# Refining an antibody Fv against dihydrodipicolinate reductase

The target, dihydrodipicolinate reductase from Roseobacteraceae: MPKTLFSTTLALMLLTTSALAQDFDRIDSEPEFRALALDKTLYLGDTQVTVHDKGAMTVVFKGKEITGTWQWEDGFFCRILKSYSTKADCQLWEYDGTDFRIARDKGNGQAFVYTVQPE

The starting Fv: VH: QVQLQQSGPRLVRPSQTLSLTCAISGDSIDNFEHAWNWIRQSPSRGLEWLGYTLTDKDVHNDYAVSVKSRITVNPDTSRNQFTLQLNSVTPEDTALYYCARDSMEYGFEYWGQGTLVTVSS VL: QSALTQPASVSGSPGQSITISCTGTSSDIGRGNDVSWYQQHPDKAPKVLLYYVNQRASGVSSRFSGSKSGNTASLTISGLQAEDQADYHCSSQLSKSKEVFGGGTKLTVL

Predicted structure:
Amino acid sequence: MPKTLFSTTLALMLLTTSALAQDFDRIDSEPEFRALALDKTLYLGDTQVTVHDKGAMTVVFKGKEITGTWQWEDGFFCRILKSYSTKADCQLWEYDGTDFRIARDKGNGQAFVYTVQPE
Amino acid sequence: QVQLQQSGPRLVRPSQTLSLTCAISGDSIDNFEHAWNWIRQSPSRGLEWLGYTLTDKDVHNDYAVSVKSRITVNPDTSRNQFTLQLNSVTPEDTALYYCARDSMEYGFEYWGQGTLVTVSS
Amino acid sequence: QSALTQPASVSGSPGQSITISCTGTSSDIGRGNDVSWYQQHPDKAPKVLLYYVNQRASGVSSRFSGSKSGNTASLTISGLQAEDQADYHCSSQLSKSKEVFGGGTKLTVL
Repeated sequence: MPKTLFSTTLALMLLTTSALAQDFDRIDSEPEFRALALDKTLYLGDTQVTVHDKGAMTVVFKGKEITGTWQWEDGFFCRILKSYSTKADCQLWEYDGTDFRIARDKGNGQAFVYTVQPE
Repeated sequence: QVQLQQSGPRLVRPSQTLSLTCAISGDSIDNFEHAWNWIRQSPSRGLEWLGYTLTDKDVHNDYAVSVKSRITVNPDTSRNQFTLQLNSVTPEDTALYYCARDSMEYGFEYWGQGTLVTVSS
Repeated sequence: QSALTQPASVSGSPGQSITISCTGTSSDIGRGNDVSWYQQHPDKAPKVLLYYVNQRASGVSSRFSGSKSGNTASLTISGLQAEDQADYHCSSQLSKSKEVFGGGTKLTVL
């Protein structure tokens, strides 16, 4: 029995998913989040976000650096930006193998794709 | 919800200063995640970004090169509003003026109602 | 002058697809600057349709899509409807967070 038929079918399915290259999956756990996102600079236009270890994070907006804190809570990334607010924003984070899709308010806000490629 | 309410004169004479005000409700002028912009629109130039103010502990401004020598955008935290001052106006400054909120993710999602300013003798 | 060039007008019939171009230089469109698209009905403020080239704002129909190739960004409206008749503006965020807009395009639905 040749094993090539299953491989060919899988390759065709992989080619079709590769052509769609936009499937985002939820990051379900803190270990997975840390493995994917920690210490990467993420870009949305000129806005930059970096999540650091020990609950620290940095945002650059309009050329100004904002520091904040984060924790993983119930499957969400929850942050506080220290220069403005004491209220946390808990965000749904998704990953497509290259980029992150992030939505505020536990996913009820507008979703935006942050890239790992610099400008 | 967030609303931007504009006020100011609709007629300004050449060489004078154009002054407009944008009052904010549902958000705060010193919300560092948002920048507070002025944008104008004319038939000959379309939409034209003029500048912003961004306020936290310090005020940060940036302006379009075309108006940089004549423009000031000032926050007023006590009234939760910001102003546009455009000095030495000419008829070419005749336009519909908008204030707009910019954010880290959403761009210009909230706009004022617009104020048509005519510069003429 | 506007750094971004759009056609002054385009037209289409209901059900058709149309594309509006937004052409700049390597320093505004070509360097991967974020591009946004705005719809403006008469006597109304602009409403954002797309952010960052191709990301639809909340509540915007999937009939609206965006792309970029070289120094040209494009807005495509498929399944054209009468209510799509409006002005359309592109914008790009330059380095140092400055914004520039295109001259605008009037879409007529025939």

Binder residues carry the prefix H: (heavy chain) or L: (light chain), and unprefixed residues belong to the target. Numbering is sequential along each chain and follows no antibody scheme.

The site consists of strands and adjoining loops. It presents hydrophobic side chains, including L44, V59, F61, I66, L81 and F112, alongside the charged D46, K62, K64 and R104. Initially, H:M104 rests on V59 and F61, while H:Y106, L:Y51 and L:Y52 gather around F112. Salt bridges join H:D102 to K62, and both H:E33 and H:E105 to R104.

All structures and binding outcomes here are computed estimates, untested by experiment. Each step modifies the template, meaning the best design so far.

## Step 1: H:L54→W

Against the starting template, H:L54→W is predicted to make the Fv a better binder. The leucine in CDR-H2 contacts F61 and K62. Tryptophan keeps both and extends to K64 and I66, while L:R31 gains a salt bridge with D46. The broad indole ring probably covers more nonpolar surface, including the hydrocarbon stems of the lysines. These gains appear to outweigh the loss of hydrogen bonds from H:N31 to Y84 and from H:H60 to K64. The variant becomes the template.

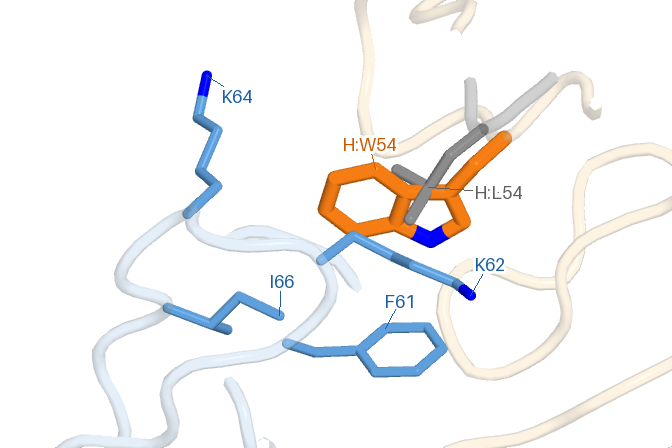
H:L54→W, with the old side chain in gray, the new in orange, and target residues F61, K62, K64 and I66 in blue. Dashes in these pictures mark polar contacts in a single prediction; the discussion ignores those that don't recur across predictions.

## Step 2: H:S103→N, L:R56→N and L:A57→W

Relative to the template, these substitutions seem, in the model, to strongly disfavor complex formation. Beforehand, H:S103 in CDR-H3 grazes F61. In CDR-L2, the backbone of L:R56 hydrogen-bonds to Q110, which L:A57 only brushes. The variant cannot be placed reliably on the target, so there are no new contacts to explain the decline or single out a cause. The template stands.

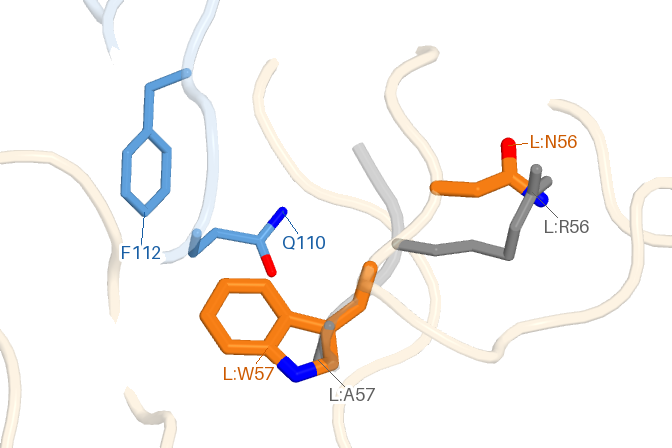
L:A57→W and L:R56→N, with target residues Q110 and F112.

## Step 3: H:M104→L, L:Q55→I and L:S95→R

When these substitutions enter the template, predicted affinity falls sharply. H:M104 in CDR-H3 lies against V59 and F61 and hydrogen-bonds through its backbone to T47. L:Q55 in CDR-L2 contacts V113 and bonds to its backbone, while L:S95 in CDR-L3 scarcely reaches D46. An isoleucine side chain cannot supply glutamine's hydrogen bond, which may contribute, but without a dependable model of the complex the cause is unresolved. None is carried forward.

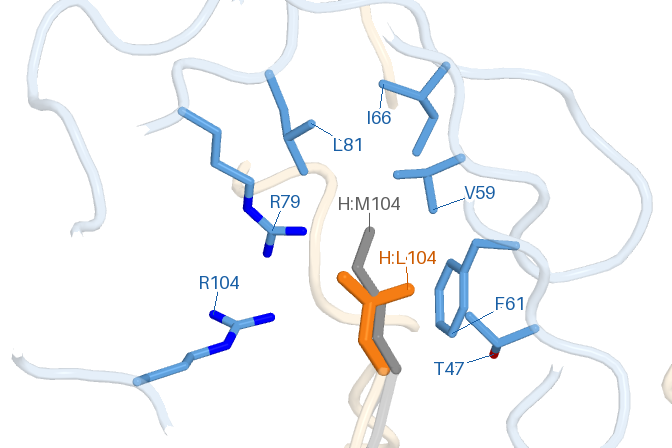
H:M104→L among target residues including T47, V59 and F61.

## Step 4: H:D102→E

Within the template, H:D102→E decreases the computed affinity. Both acids form a salt bridge from CDR-H3 to K62, so the contacts alone do not explain the difference. Glutamate is longer by a methylene group and may fit the spacing less comfortably, or lose more freedom on binding. Aspartate stays.

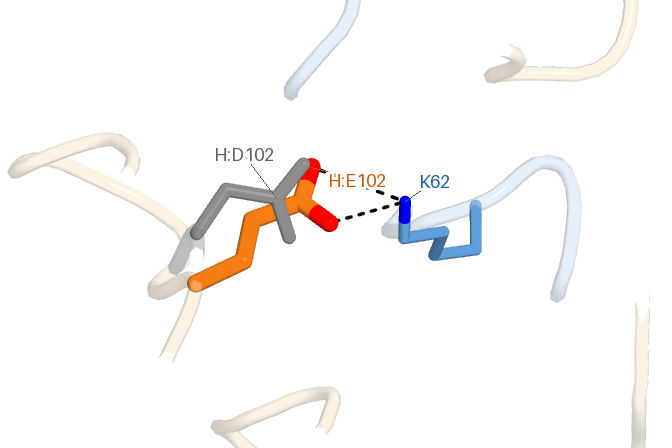
H:D102→E beside target residue K62.

## Step 5: L:G32→M

The L:G32→M variant is expected to bind less strongly. The glycine in CDR-L1 lies just within reach of E119, whereas methionine finds no consistent partner. The salt bridge from neighboring L:R31 to D46 disappears, as does the contact of L:S97 with K62. Glycine allows backbone shapes that other residues resist, so replacing it may disturb the loop for no return. The substitution is dropped.

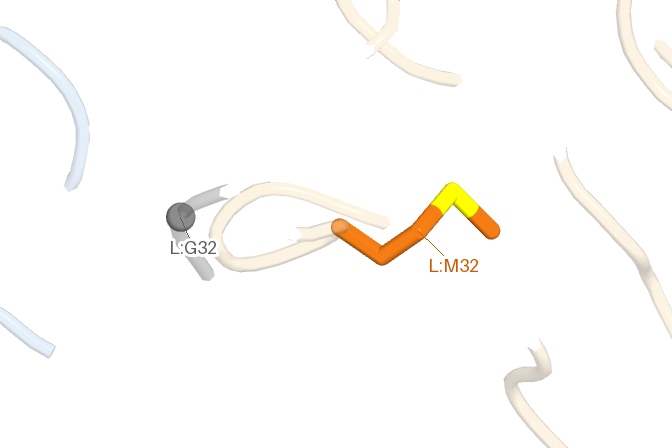
L:G32→M, with the old binder laid onto the new pose and no target residue close enough to draw.

## Step 6: H:M104→H

With H:M104→H, predicted binding goes down steeply. Methionine covers V59 and F61, with its backbone bonded to T47, but the histidine variant yields no trustworthy binding geometry. Because the substitution is made alone, the loss belongs to this position. A rigid, polar imidazole is probably a poor replacement for a flexible nonpolar chain on this hydrophobic patch. The template keeps methionine.

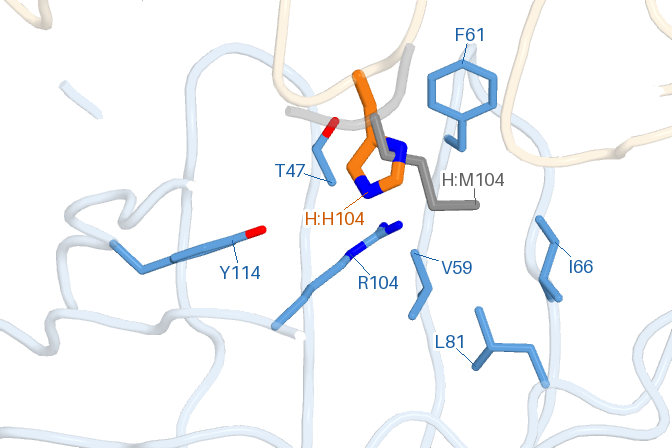
H:M104→H among target residues including T47, V59, F61 and L81.

## Step 7: H:F32→V

Against the template, H:F32→V is predicted to give a better binder. In the template, this CDR-H1 phenylalanine leans on L81 and Y84. Valine sits against I66 instead. H:E33 gains contact with L81 and H:H60 with K64, although the bridge from L:R31 to D46 is lost. The smaller side chain may let its neighbors settle closer to the target. This variant becomes the template.

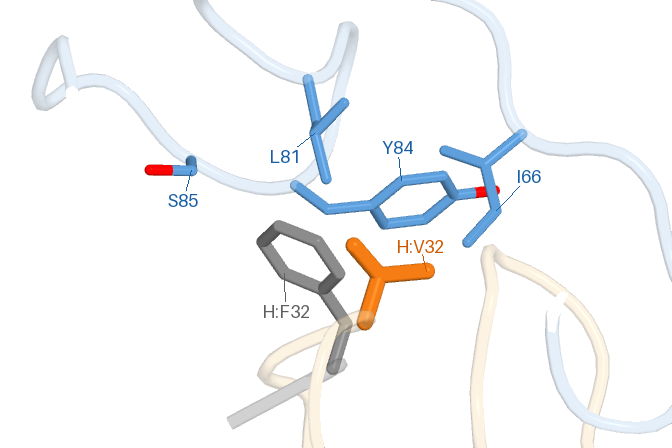
H:F32→V, with target residues I66, L81, Y84 and S85.

## Step 8: H:V32→Y, H:D102→Q and L:G32→N

Relative to the template, this combination is modeled as strongly disfavoring complex formation. Tyrosine retains valine's contact with I66, adds L81, K82 and S83, and hydrogen-bonds to the L81 backbone. H:Q102 exchanges the salt bridge with K62 for a hydrogen bond, and L:N32, like glycine, only skims E119.

Losing the charge pair, restoring aromatic bulk and replacing the glycine are all plausible costs, but they cannot be separated here. A wider footprint at one position evidently does not guarantee a better prediction. The combination is discarded.

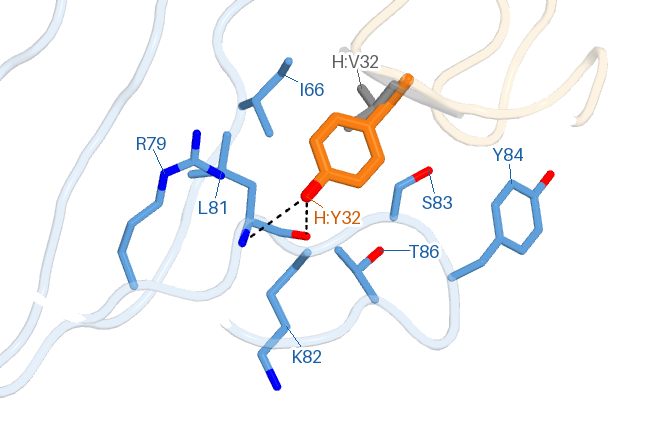
H:V32→Y among target residues including I66, L81, K82 and S83.

## Step 9: H:D56→F

When H:D56→F enters the template, predicted affinity roughly holds. The aspartate in CDR-H2 makes only glancing contact with K64 and Y84, while phenylalanine spreads across K64, E65, I66 and S83. Elsewhere H:A35 meets K62, but H:K57 leaves Y84 and H:H60 leaves K64. The gains and losses may cancel, and the substitution is not adopted.

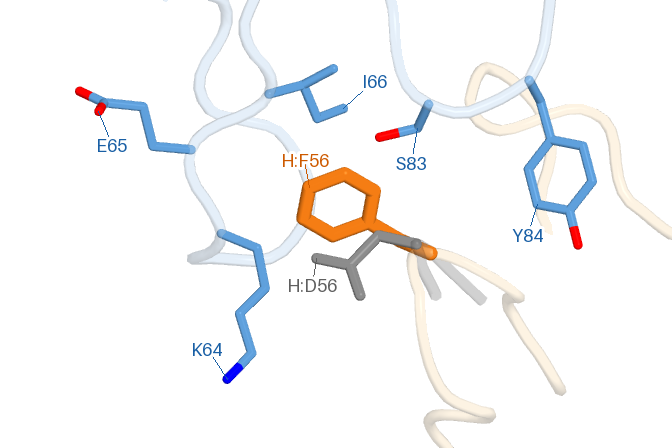
H:D56→F, with target residues K64, E65, I66, S83 and Y84.

## Step 10: H:M104→H, H:Y106→M and L:S97→T

Within the template, these substitutions greatly decrease the computed affinity. In CDR-H3, histidine keeps methionine's contacts with T47, V59 and F61, adds packing against T47 and loses L81. H:M106 meets Q110 and F112 as tyrosine does, and L:T97 in CDR-L3 preserves serine's contact with K62.

Such similar contacts hardly account for so large a drop. Step 6 makes the histidine a suspect, since burying polar atoms can be costly even when they fit, but the other substitutions may contribute. The template is unchanged.

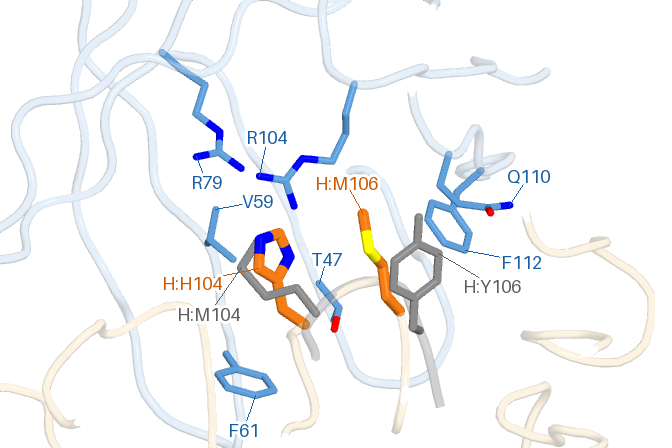
H:M104→H and H:Y106→M, with target residues including V59, F61, Q110 and F112.

## Step 11: H:V32→N

The H:V32→N variant is expected to bind about as strongly as the template. Asparagine keeps the I66 contact, reaches Y84, and hydrogen-bonds to S83 and the K82 backbone. A polar group must shed water to make such bonds, which may explain the lack of net gain. Together with step 7, this suggests that modest size matters more here than polarity. Valine stays.

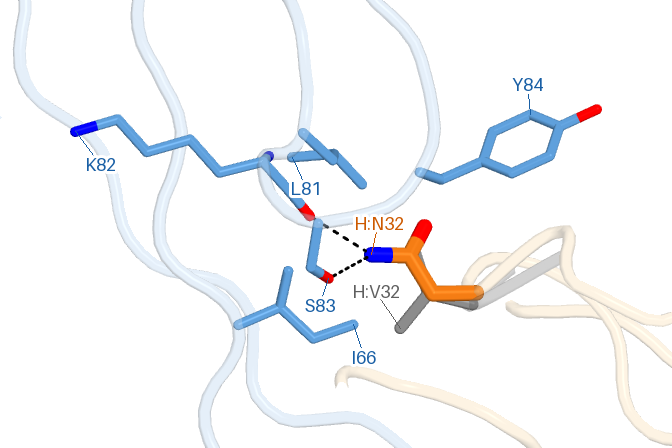
H:V32→N, with target residues I66, L81, K82, S83 and Y84.

## Step 12: H:H34→S

With H:H34→S, predicted binding stays about where it is. Both histidine and serine at this CDR-H1 position only graze F61. Elsewhere H:E105 gains a hydrogen bond to Y114, while H:K57 loses Y84. The position appears peripheral to the interface, and the template retains histidine.

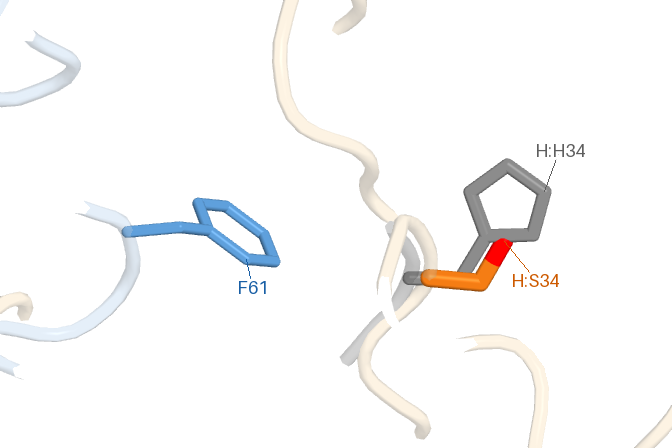
H:H34→S beside target residue F61.

## Step 13: H:D56→L, H:M104→L and L:Q93→K

Against the template, these substitutions are predicted to produce a better binder. H:L56 rests on I66, where aspartate hardly engages the target. H:L104 gives up L81 but preserves the contacts with V59 and F61 and the backbone bond to T47. In CDR-L3, L:K93 has less contact with D46 than glutamine does, despite its complementary charge. Meanwhile L:R31 regains its bridge to D46, L:D34 bonds to the D46 backbone, and H:A35 meets K62.

No single substitution can take the credit. Leucine is nevertheless compatible with H:104 in this setting, so its presence in step 3 was no reason to rule it out. All three substitutions join the template.

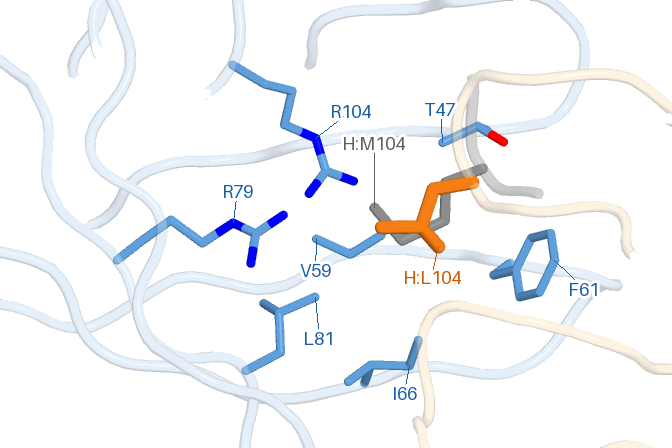
H:M104→L, with target residues including T47, V59, F61 and L81.

## Step 14: H:D30→R, H:S103→T and L:S97→T

Relative to the template, these substitutions seem to leave modeled complex formation essentially unaffected. In CDR-H1, arginine keeps aspartate's backbone bond to S83 and adds contact with Y84. H:T103, like serine, only brushes F61, while L:T97 meets K62 more fully than its predecessor. L:K93 gains a salt bridge with D46, but H:Y106 loses Q110 and F112, possibly offsetting the gains. The template stands.

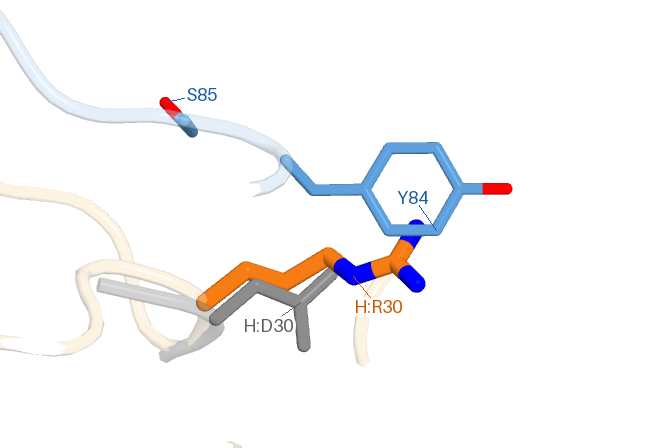
H:D30→R, with target residues Y84 and S85.

## The resulting design

The best design is that of step 13, which is predicted to bind far better than the starting Fv. It carries H:F32→V, H:L54→W, H:D56→L, H:M104→L and L:Q93→K.

Its sequence: VH: QVQLQQSGPRLVRPSQTLSLTCAISGDSIDNVEHAWNWIRQSPSRGLEWLGYTWTLKDVHNDYAVSVKSRITVNPDTSRNQFTLQLNSVTPEDTALYYCARDSLEYGFEYWGQGTLVTVSS VL: QSALTQPASVSGSPGQSITISCTGTSSDIGRGNDVSWYQQHPDKAPKVLLYYVNQRASGVSSRFSGSKSGNTASLTISGLQAEDQADYHCSSKLSKSKEVFGGGTKLTVL

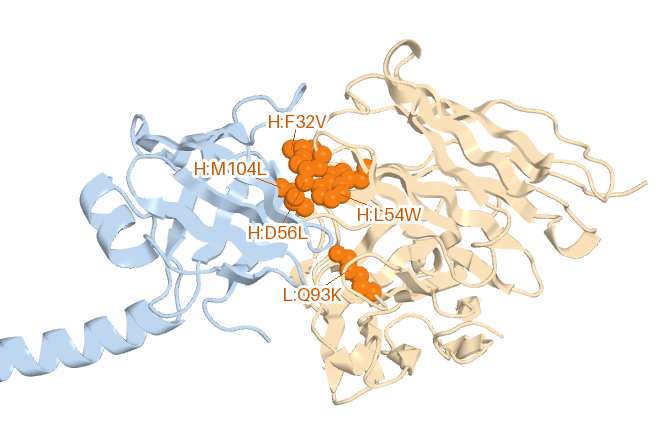
The whole final complex, with the target in pale blue, the binder in pale orange, and side chains that differ from the start as orange spheres.

## What the target asks of a binder

The predictions favor nonpolar cover for V59, F61 and I66, sized to each position. That means a large aromatic at H:54, a compact residue at H:32, and methionine or leucine at H:104. At H:32, asparagine serves about as well as valine. H:56 accepts a hydrophobic side chain, although no separate benefit is established.

Around this patch, the favored design pairs the short acid H:D102 with K62, H:E33 with R79 and R104, and H:E105 with R104. It also keeps H:Y106, L:Y51 and L:Y52 on F112, and CDR-L2 hydrogen bonds to Q110 and V113. Of these surrounding positions, only H:102 is tested alone, so the others' importance is inferred from their contacts.

The predictions argue against histidine at H:104, aromatic bulk at H:32, a longer acid at H:102 and methionine in place of L:G32. Extra contacts at the rim often bring no computed gain, so the favored approach is to fit the hydrophobic patch closely while preserving the charge pairs with K62 and R104.